# Redesigning a minibinder against a TetR/AcrR family protein

The target was the TetR/AcrR family transcriptional regulator C-terminal ligand-binding domain-containing protein from Oscillatoriales.

Target sequence: MASRAGVGKTTIYRWYNSKEELVADAIESLRQDVVLPETGNLWKDIDALIESAAQITLNPLGRQTVASIVSTASNHPRFAEIYWTKYLQPRRQAFSIVLERAKKRGEIQADIDPNLVFDTISGIMLYTLIFPPANESWETYIRRVLTFLLRS

Starting minibinder: MKEILKELKKRLKEAKKNKNSPALQIALLFGYVAALWWAADNEDVLEFAKEVKKEYKEVKKKKKKKKKKKKK

This is the structural model for those sequences.
């Protein structure tokens, strides 16, 4: 029985095989510079974030790409993890920063959970890929949902 | 699969010609093809995904060079 004496703390890096590297590269290419607006006004910052999301969501190829990614992620947890890590998490963090600044300015209640708001609006954005709003622009609809979520 | 790839190759040609945002268009196609490859595990899809990756890298290089020239 061999002892593994002397094994020190190892910095853990996430390893990707060649298939996963290609997917990570593809998802990284979708990651624009993460928009982090800082206007001092919640709703101006929110509108900038909505405009950024619209570039992908309202793009006909973007709708098709997002649907393909979500379909694949639903059956393949490792694929979903790459999408989360390389695309969603950075955007979730930027959104959280915007809302935390708004809390400090007193524009929204201190007990609002920015991650929950982001997850909720992300789900609604996916819903609109199939059932787009009929009587208002996509941006107006998303803003109206955020107004509802942030009123508390 | 051959008909799907024929259509995707046409979309790549159109994306390269896009005057407003060719980098975004190629990136969207890259994401689509990568997800398709993961699900289908098809060699022809993989080869096309590698081609789209190459085209994305080339359009990004052109944007970087254009930005450097304009700074002067």
């Amino acid at each position: 029985m061999a002892s593994r004496a002397g094994v020190g703390k190892t910095t853990i890096y996430r390893w990707y095989n060649s298939k996963e590297e290609l997917v990570a590269d593809a998802i990284e290419s979708l990651r624009q510079d993460v928009v982090l607006p800082e206007t001092g006004n919640l709703w101006k910052d929110i509108d900038a974030l909505i405009e950024s999301a619209a570039q992908i969501t309202l793009n006909p190829l973007g709708r098709q790409t997002v649907a393909s990614i979500v379909s694949t992620a639903s059956n393949h947890p490792r694929f979903a993890e790459i999408y989360w890590t390389k695309y969603l998490q950075p955007r979730r963090q930027a959104f959280s920063i915007v809302l935390e600044r708004a809390k400090k300015r007193g524009e929204i209640q201190a007990d609002i959970d920015p991650n929950l708001v982001f997850d909720t609006i992300s789900g609604i954005m996916l819903y609109t890929l199939i059932f787009p709003p009929a009587n208002e622009s996509w941006e107006t609809y998303i803003r109206r949902v955020l107004t509802f979520l942030l009123r508390s | 699969m051959k008909e799907i790839l024929k259509e995707l190759k046409k979309r790549l040609k159109e994306a390269k010609k896009n005057k407003n945002s060719p980098a975004l268009q190629i990136a969207l196609l890259f994401g689509y093809v990568a997800a398709l490859w993961w699900a289908a595990d098809n060699e022809d899809v993989l080869e096309f995904a590698k081609e789209v990756k190459k085209e994305y890298k080339e359009v990004k290089k052109k944007k970087k060079k254009k930005k450097k020239k304009k700074k002067k």

Every structure and binding effect described here was computed rather than measured.

## Leu28Trp and Phe30Met

Together, Leu28Trp and Phe30Met were predicted to be very harmful. On the binder's second helix, Leu28 had nestled among target Leu30, Asn59, Leu61 and Gly62, while Phe30 lay against target Leu22, Asp25 and Ala26. The variant could not be placed reliably. Tryptophan may have been too bulky, or methionine a poor replacement for a flat ring.

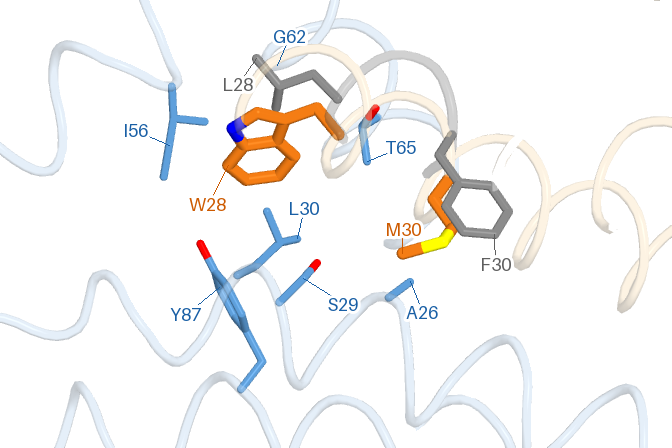
Leu28Trp and Phe30Met near target Ala26, Leu30 and Thr65, with old side chains gray, new ones orange and target residues blue. Here and below, any dashes link polar atoms that lie close in one sampled model; the text goes by what most predictions agree on, which may be fewer bonds.

## Arg11Val

Arg11Val improved predicted binding and became the current lead. This first-helix position traded a hydrogen bond to target Gln64 for contact with target Leu61, a natural partner for a small hydrophobic side chain. Elsewhere, binder Gln25 gained a hydrogen bond to target Asn59 and binder Leu28 reached target Ile56, so some benefit may have been indirect.

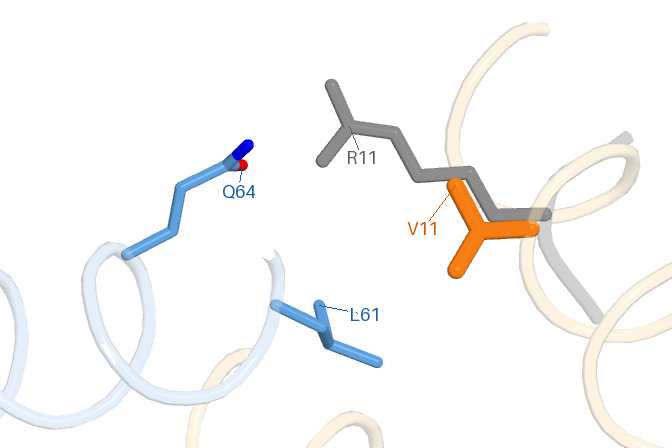
Arg11Val beside target Leu61 and Gln64.

## Leu24Asn

Leu24Asn was predicted to be harmless, but was not kept. Leucine had only grazed target Gln32, Gln55, Ile56 and Asn59, and asparagine made no lasting contact. Those glancing interactions apparently contributed little.

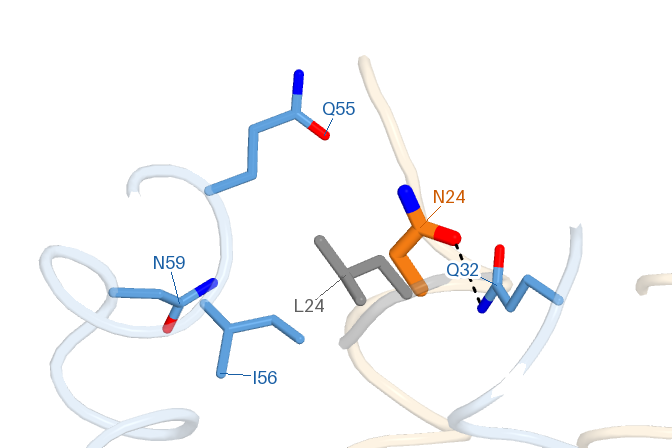
Leu24Asn with target Gln32, Gln55, Ile56 and Asn59.

## Leu24Arg and Lys53Pro

Combining Leu24Arg with Lys53Pro brought a large predicted loss, with no dependable model of the complex. Binder Leu24 was peripheral, but Lys53, on the third helix, had formed a salt bridge with target Asp25. Proline removes that charge and tends to break helices, making it the likelier cause, though it was not tested alone.

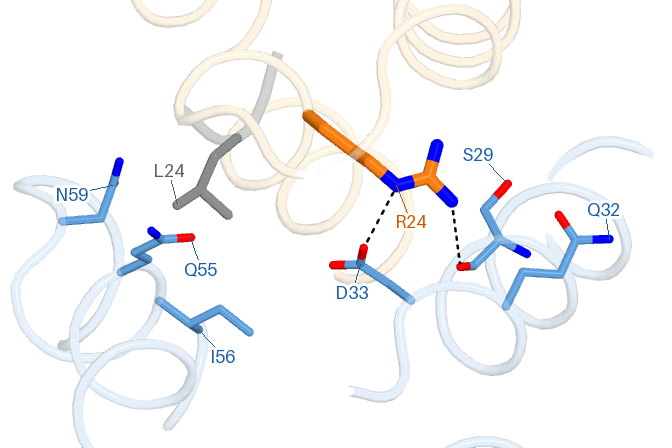
Leu24Arg near target Gln32, Asp33, Gln55 and Asn59.

## Gln25Asp and Leu29Ala

The design carrying Gln25Asp and Leu29Ala was expected to be a much weaker binder. Binder Gln25 had hydrogen-bonded to target Asn59, and Leu29 had brushed target Leu61 and Thr65. Shorter side chains might have lost both interactions, but the variant's placement was too uncertain to tell.

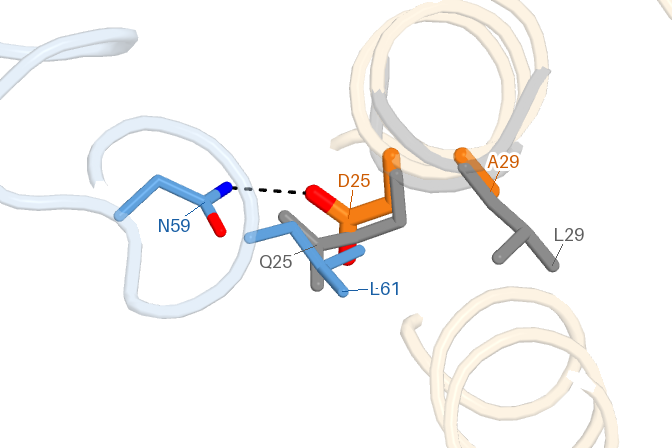
Gln25Asp and Leu29Ala beside target Asn59 and Leu61.

## Gly31Asn and Asp41Val

With Gly31Asn and Asp41Val, predicted binding was sharply reduced, and no convincing bound arrangement emerged. Binder Gly31 had faced target Ala26, Leu30, Thr65 and Ile69, a mostly nonpolar patch where an amide could struggle to find hydrogen-bond partners. Replacing Asp41, in a binder loop near target Trp15 and Lys19, may also have removed a favorable charge.

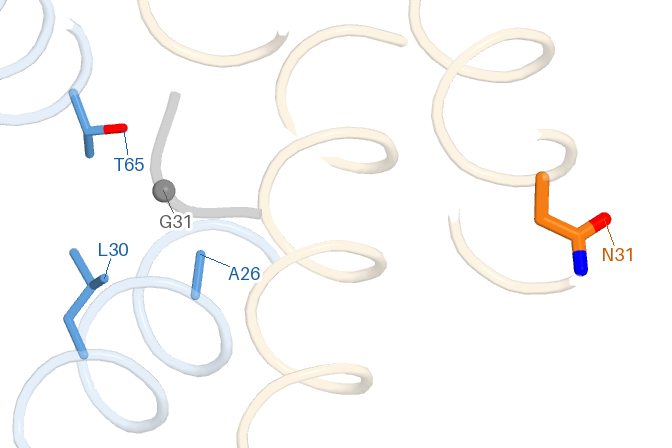
Gly31Asn overlaid on the earlier design's pose, near target Ala26, Leu30 and Thr65.

## Ala23Gly and Leu29Phe

Ala23Gly plus Leu29Phe was predicted to be severely damaging. Binder Ala23 had only skimmed target Gln32, and binder Leu29 target Leu61 and Thr65, so the old contacts explained little, and the new ones could not be trusted. Glycine may have loosened the helix, or phenylalanine crowded its neighbors.

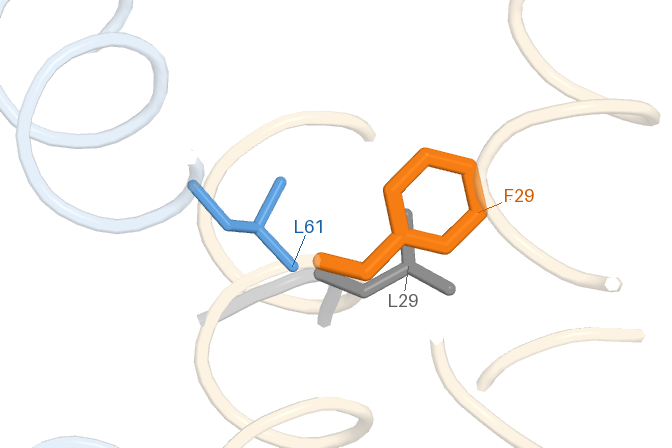
Leu29Phe next to target Leu61.

## Tyr32Asn and Ala34Met

Tyr32Asn and Ala34Met together reduced predicted binding. Binder Tyr32 had covered target Gln64, Thr65 and Ser68, whereas asparagine reached only Thr65. Methionine kept alanine's contact with target Val23 and added Leu22 and Ala26, but binder Leu28 lost target Ile56. The extra packing seemingly could not repay what was given up.

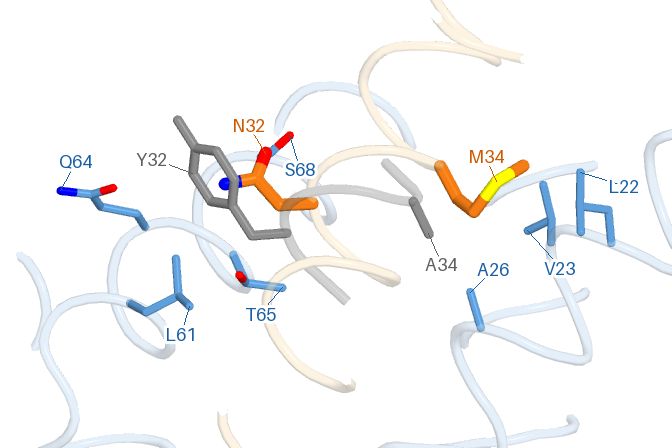
Tyr32Asn and Ala34Met with target Leu22, Val23, Gln64, Thr65 and Ser68.

## Leu28Tyr and Gly31Val

Pairing Leu28Tyr with Gly31Val produced a large predicted loss, and the binder shifted on the target. Tyrosine retained target Leu30 and Ile56 but lost Asn59, Leu61, Gly62 and the backbone hydrogen bond to Thr65. Valine settled against target Ala26, Leu30 and Ile69, while binder Ala35 lost Ile69. Enlarging two neighbors on one helix face may have overfilled the site.

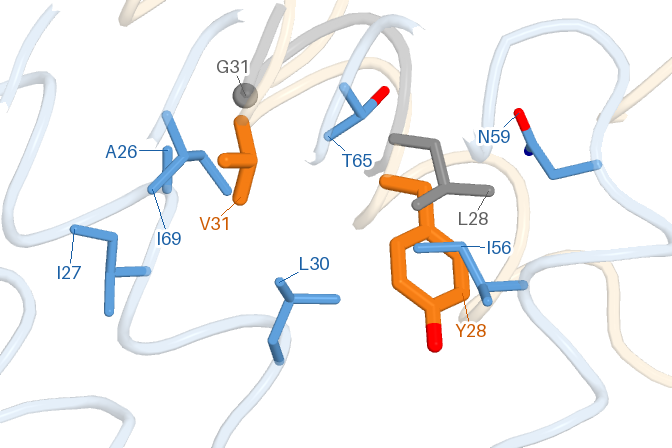
Leu28Tyr and Gly31Val among target Ala26, Leu30, Ile56, Thr65 and Ile69.

## Asn18Asp and Ala27Ser

Asn18Asp with Ala27Ser was predicted to be helpful, and both joined Arg11Val in the current lead. Binder position 18, in a loop, had no persistent target contact before or after, and serine rested on target Ser29 just as alanine had. The contacts did not explain the gain.

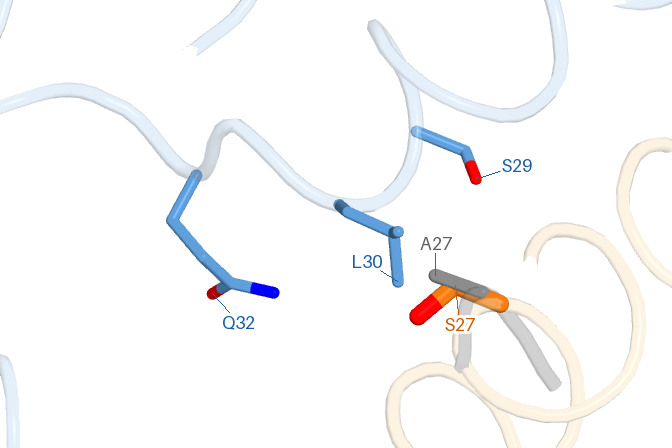
Ala27Ser beside target Ser29, Leu30 and Gln32.

## Lys60Arg

Lys60Arg left predicted binding essentially unchanged and was not adopted. The substitution preserved a positive charge on the binder's third helix, and neither side chain engaged the target consistently.

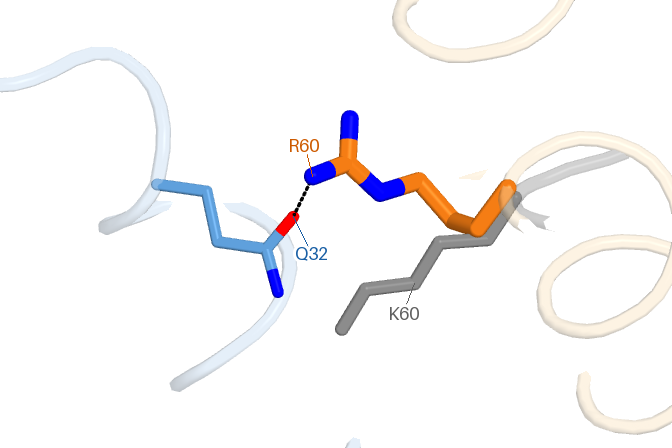
Lys60Arg with target Gln32.

## Gly31Val and Trp37Tyr

Gly31Val, now alongside Trp37Tyr, was predicted to be advantageous, and this design became the current lead. Valine pressed against target Ala26, Leu30, Thr65 and Ile69, which glycine had scarcely reached. Tyrosine preserved tryptophan's contacts with target Lys19 and Leu22.

Around them, binder Ser27 gained a hydrogen bond to target Ser29, and binder Ala34 and Ala49 met target Leu22. Binder Leu28 lost target Asn59, and binder Ala35 lost target Ser68 and Ile69. Filling a nonpolar hollow plausibly helped, although neither substitution was isolated. In hindsight, valine's earlier predicted loss probably depended on its partner, Leu28Tyr.

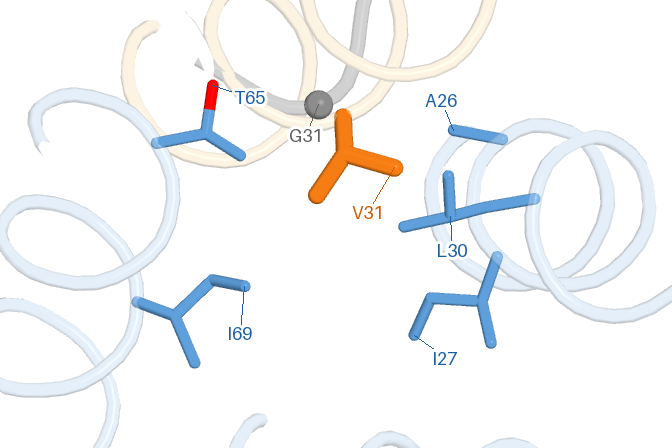
Gly31Val among target Ala26, Ile27, Leu30, Thr65 and Ile69.

## Leu24Lys and Leu29Arg

Introducing Leu24Lys and Leu29Arg greatly reduced predicted binding and left the binder's position unresolved. Binder Leu24 had lightly touched target Leu30, Asp33, Gln55 and Asn59, and binder Leu29 only target Leu61. Every replacement of Leu29 accompanied a large predicted loss, suggesting a structural role, but each came with a second substitution.

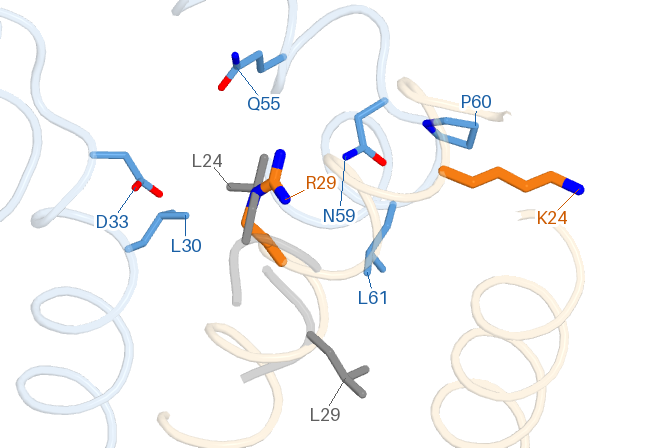
Leu24Lys and Leu29Arg overlaid on the earlier design's pose, near target Asp33, Gln55, Asn59 and Leu61.

## Phe30Asp

Phe30Asp alone was predicted to be very harmful, yielding no credible complex. The binder's ring had covered target Leu22, Asp25 and Ala26. Aspartate probably both removed that broad nonpolar contact and placed a repelling charge beside target Asp25.

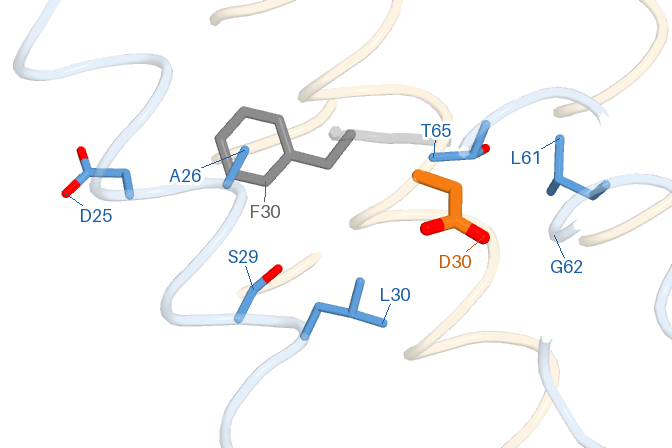
Phe30Asp overlaid on the earlier design's pose, with target Asp25, Ala26 and Ser29.

## Lys60Arg, revisited

Applied to the updated lead, Lys60Arg was predicted to be tolerated but offered no advantage. By now binder Lys60 formed a hydrogen bond with target Gln32, which arginine merely brushed. Binder Val31 picked up target Ile27. These small changes apparently mattered little, and lysine stayed.

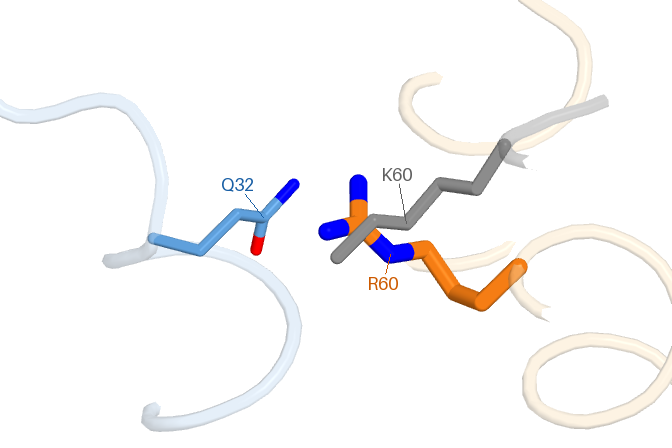
Lys60Arg near target Gln32.

## Phe30Ile and Ala34Trp

Phe30Ile with Ala34Trp was expected to give a far weaker binder. Isoleucine held target Ala26 but lost Leu22 and Asp25, while tryptophan kept target Leu22 and exchanged Val23 for Ala26. Despite added contacts at binder Leu28 and Val31, binder Tyr37 and Ala49 lost target Leu22, and binder Ser27 lost its packing against target Ser29. The large indole may have wedged the surfaces apart where isoleucine already covered less.

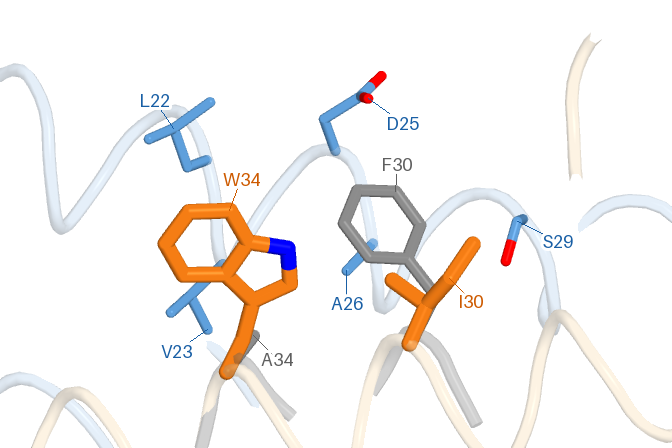
Phe30Ile and Ala34Trp with target Leu22, Val23, Asp25, Ala26 and Ser29.

## Ser21Asn and Lys60Arg

Ser21Asn and Lys60Arg were predicted to be neutral together, and neither was retained. Binder loop position 21 made no stable target contact with either residue. This time arginine preserved the hydrogen bond to target Gln32, and binder Val31 again reached target Ile27.

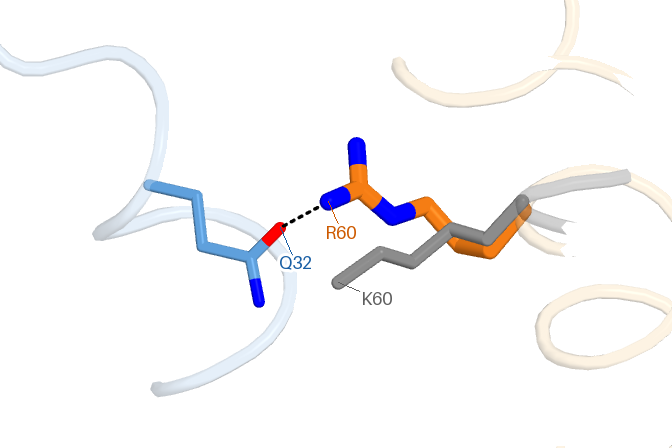
Lys60Arg alongside target Gln32.

## Lys54Met and Lys63Glu

After Lys54Met and Lys63Glu, predicted binding was about the same, so the current lead stood. Neither lysine had held the target, and Glu63 did not either. Binder Met54 and Lys50 gained contact with target Trp15, and binder Val31 with target Ile27, showing that extra contacts need not bring a predicted gain.

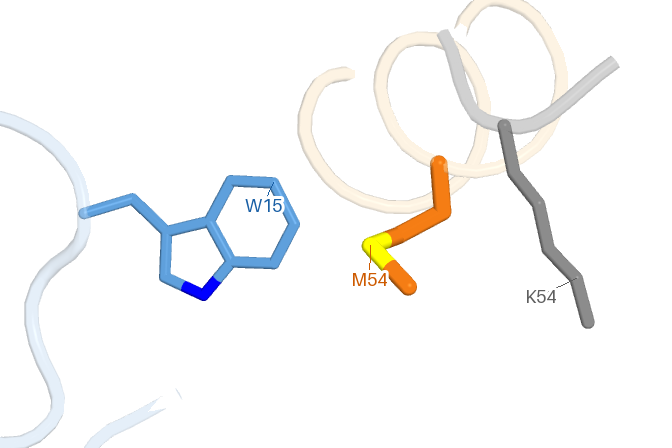
Lys54Met beside target Trp15.

## The final design

The best design carried Arg11Val, Asn18Asp, Ala27Ser, Gly31Val and Trp37Tyr, and was expected to be a far stronger binder than the starting sequence.

Final minibinder: MKEILKELKKVLKEAKKDKNSPALQISLLFVYVAALYWAADNEDVLEFAKEVKKEYKEVKKKKKKKKKKKKK

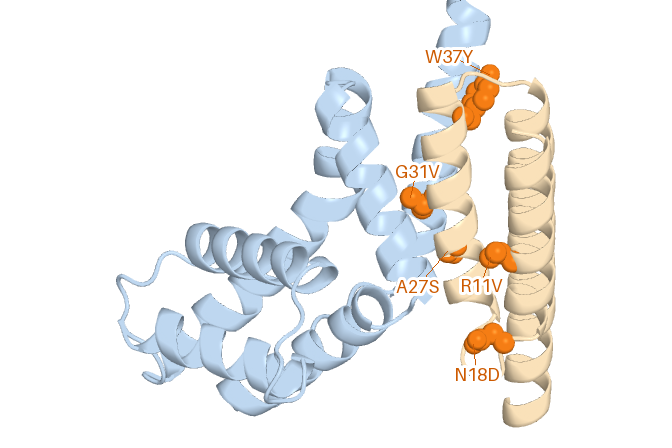
The final complex, with the target pale blue, the binder pale orange and side chains that differ from the start as orange spheres.

## What this target wants from a binder

The predictions favored a closely fitted, largely hydrophobic face on the binder's second helix. That meant leucine at 28 against target Leu30, Ile56 and Leu61, phenylalanine at 30 over target Leu22, Asp25 and Ala26, and compact valine at 31 facing target Leu30 and Ile69. The favored face also kept tyrosine at 32, small alanine at 34 and an aromatic ring at 37. Binder Trp38 made broad contacts, including target Val23, Phe79 and Ile82, but was never varied.

Around this core, the models favored valine at binder position 11 beside target Leu61. The best design also had polar links from binder Gln25, Ser27 and Lys53 to target Asn59, Ser29 and Asp25, respectively, and from binder Tyr56 to target Ser29 and Gln32. Binder positions 21, 54, 60 and 63 tolerated the substitutions tried.

The clearest thing to avoid was aspartate at binder position 30. Paired substitutions, where blame was less certain, also argued against large rings at 28, bulky residues at 34, asparagine at 31 or 32, replacing Leu29, and introducing proline or glycine into the interface helices.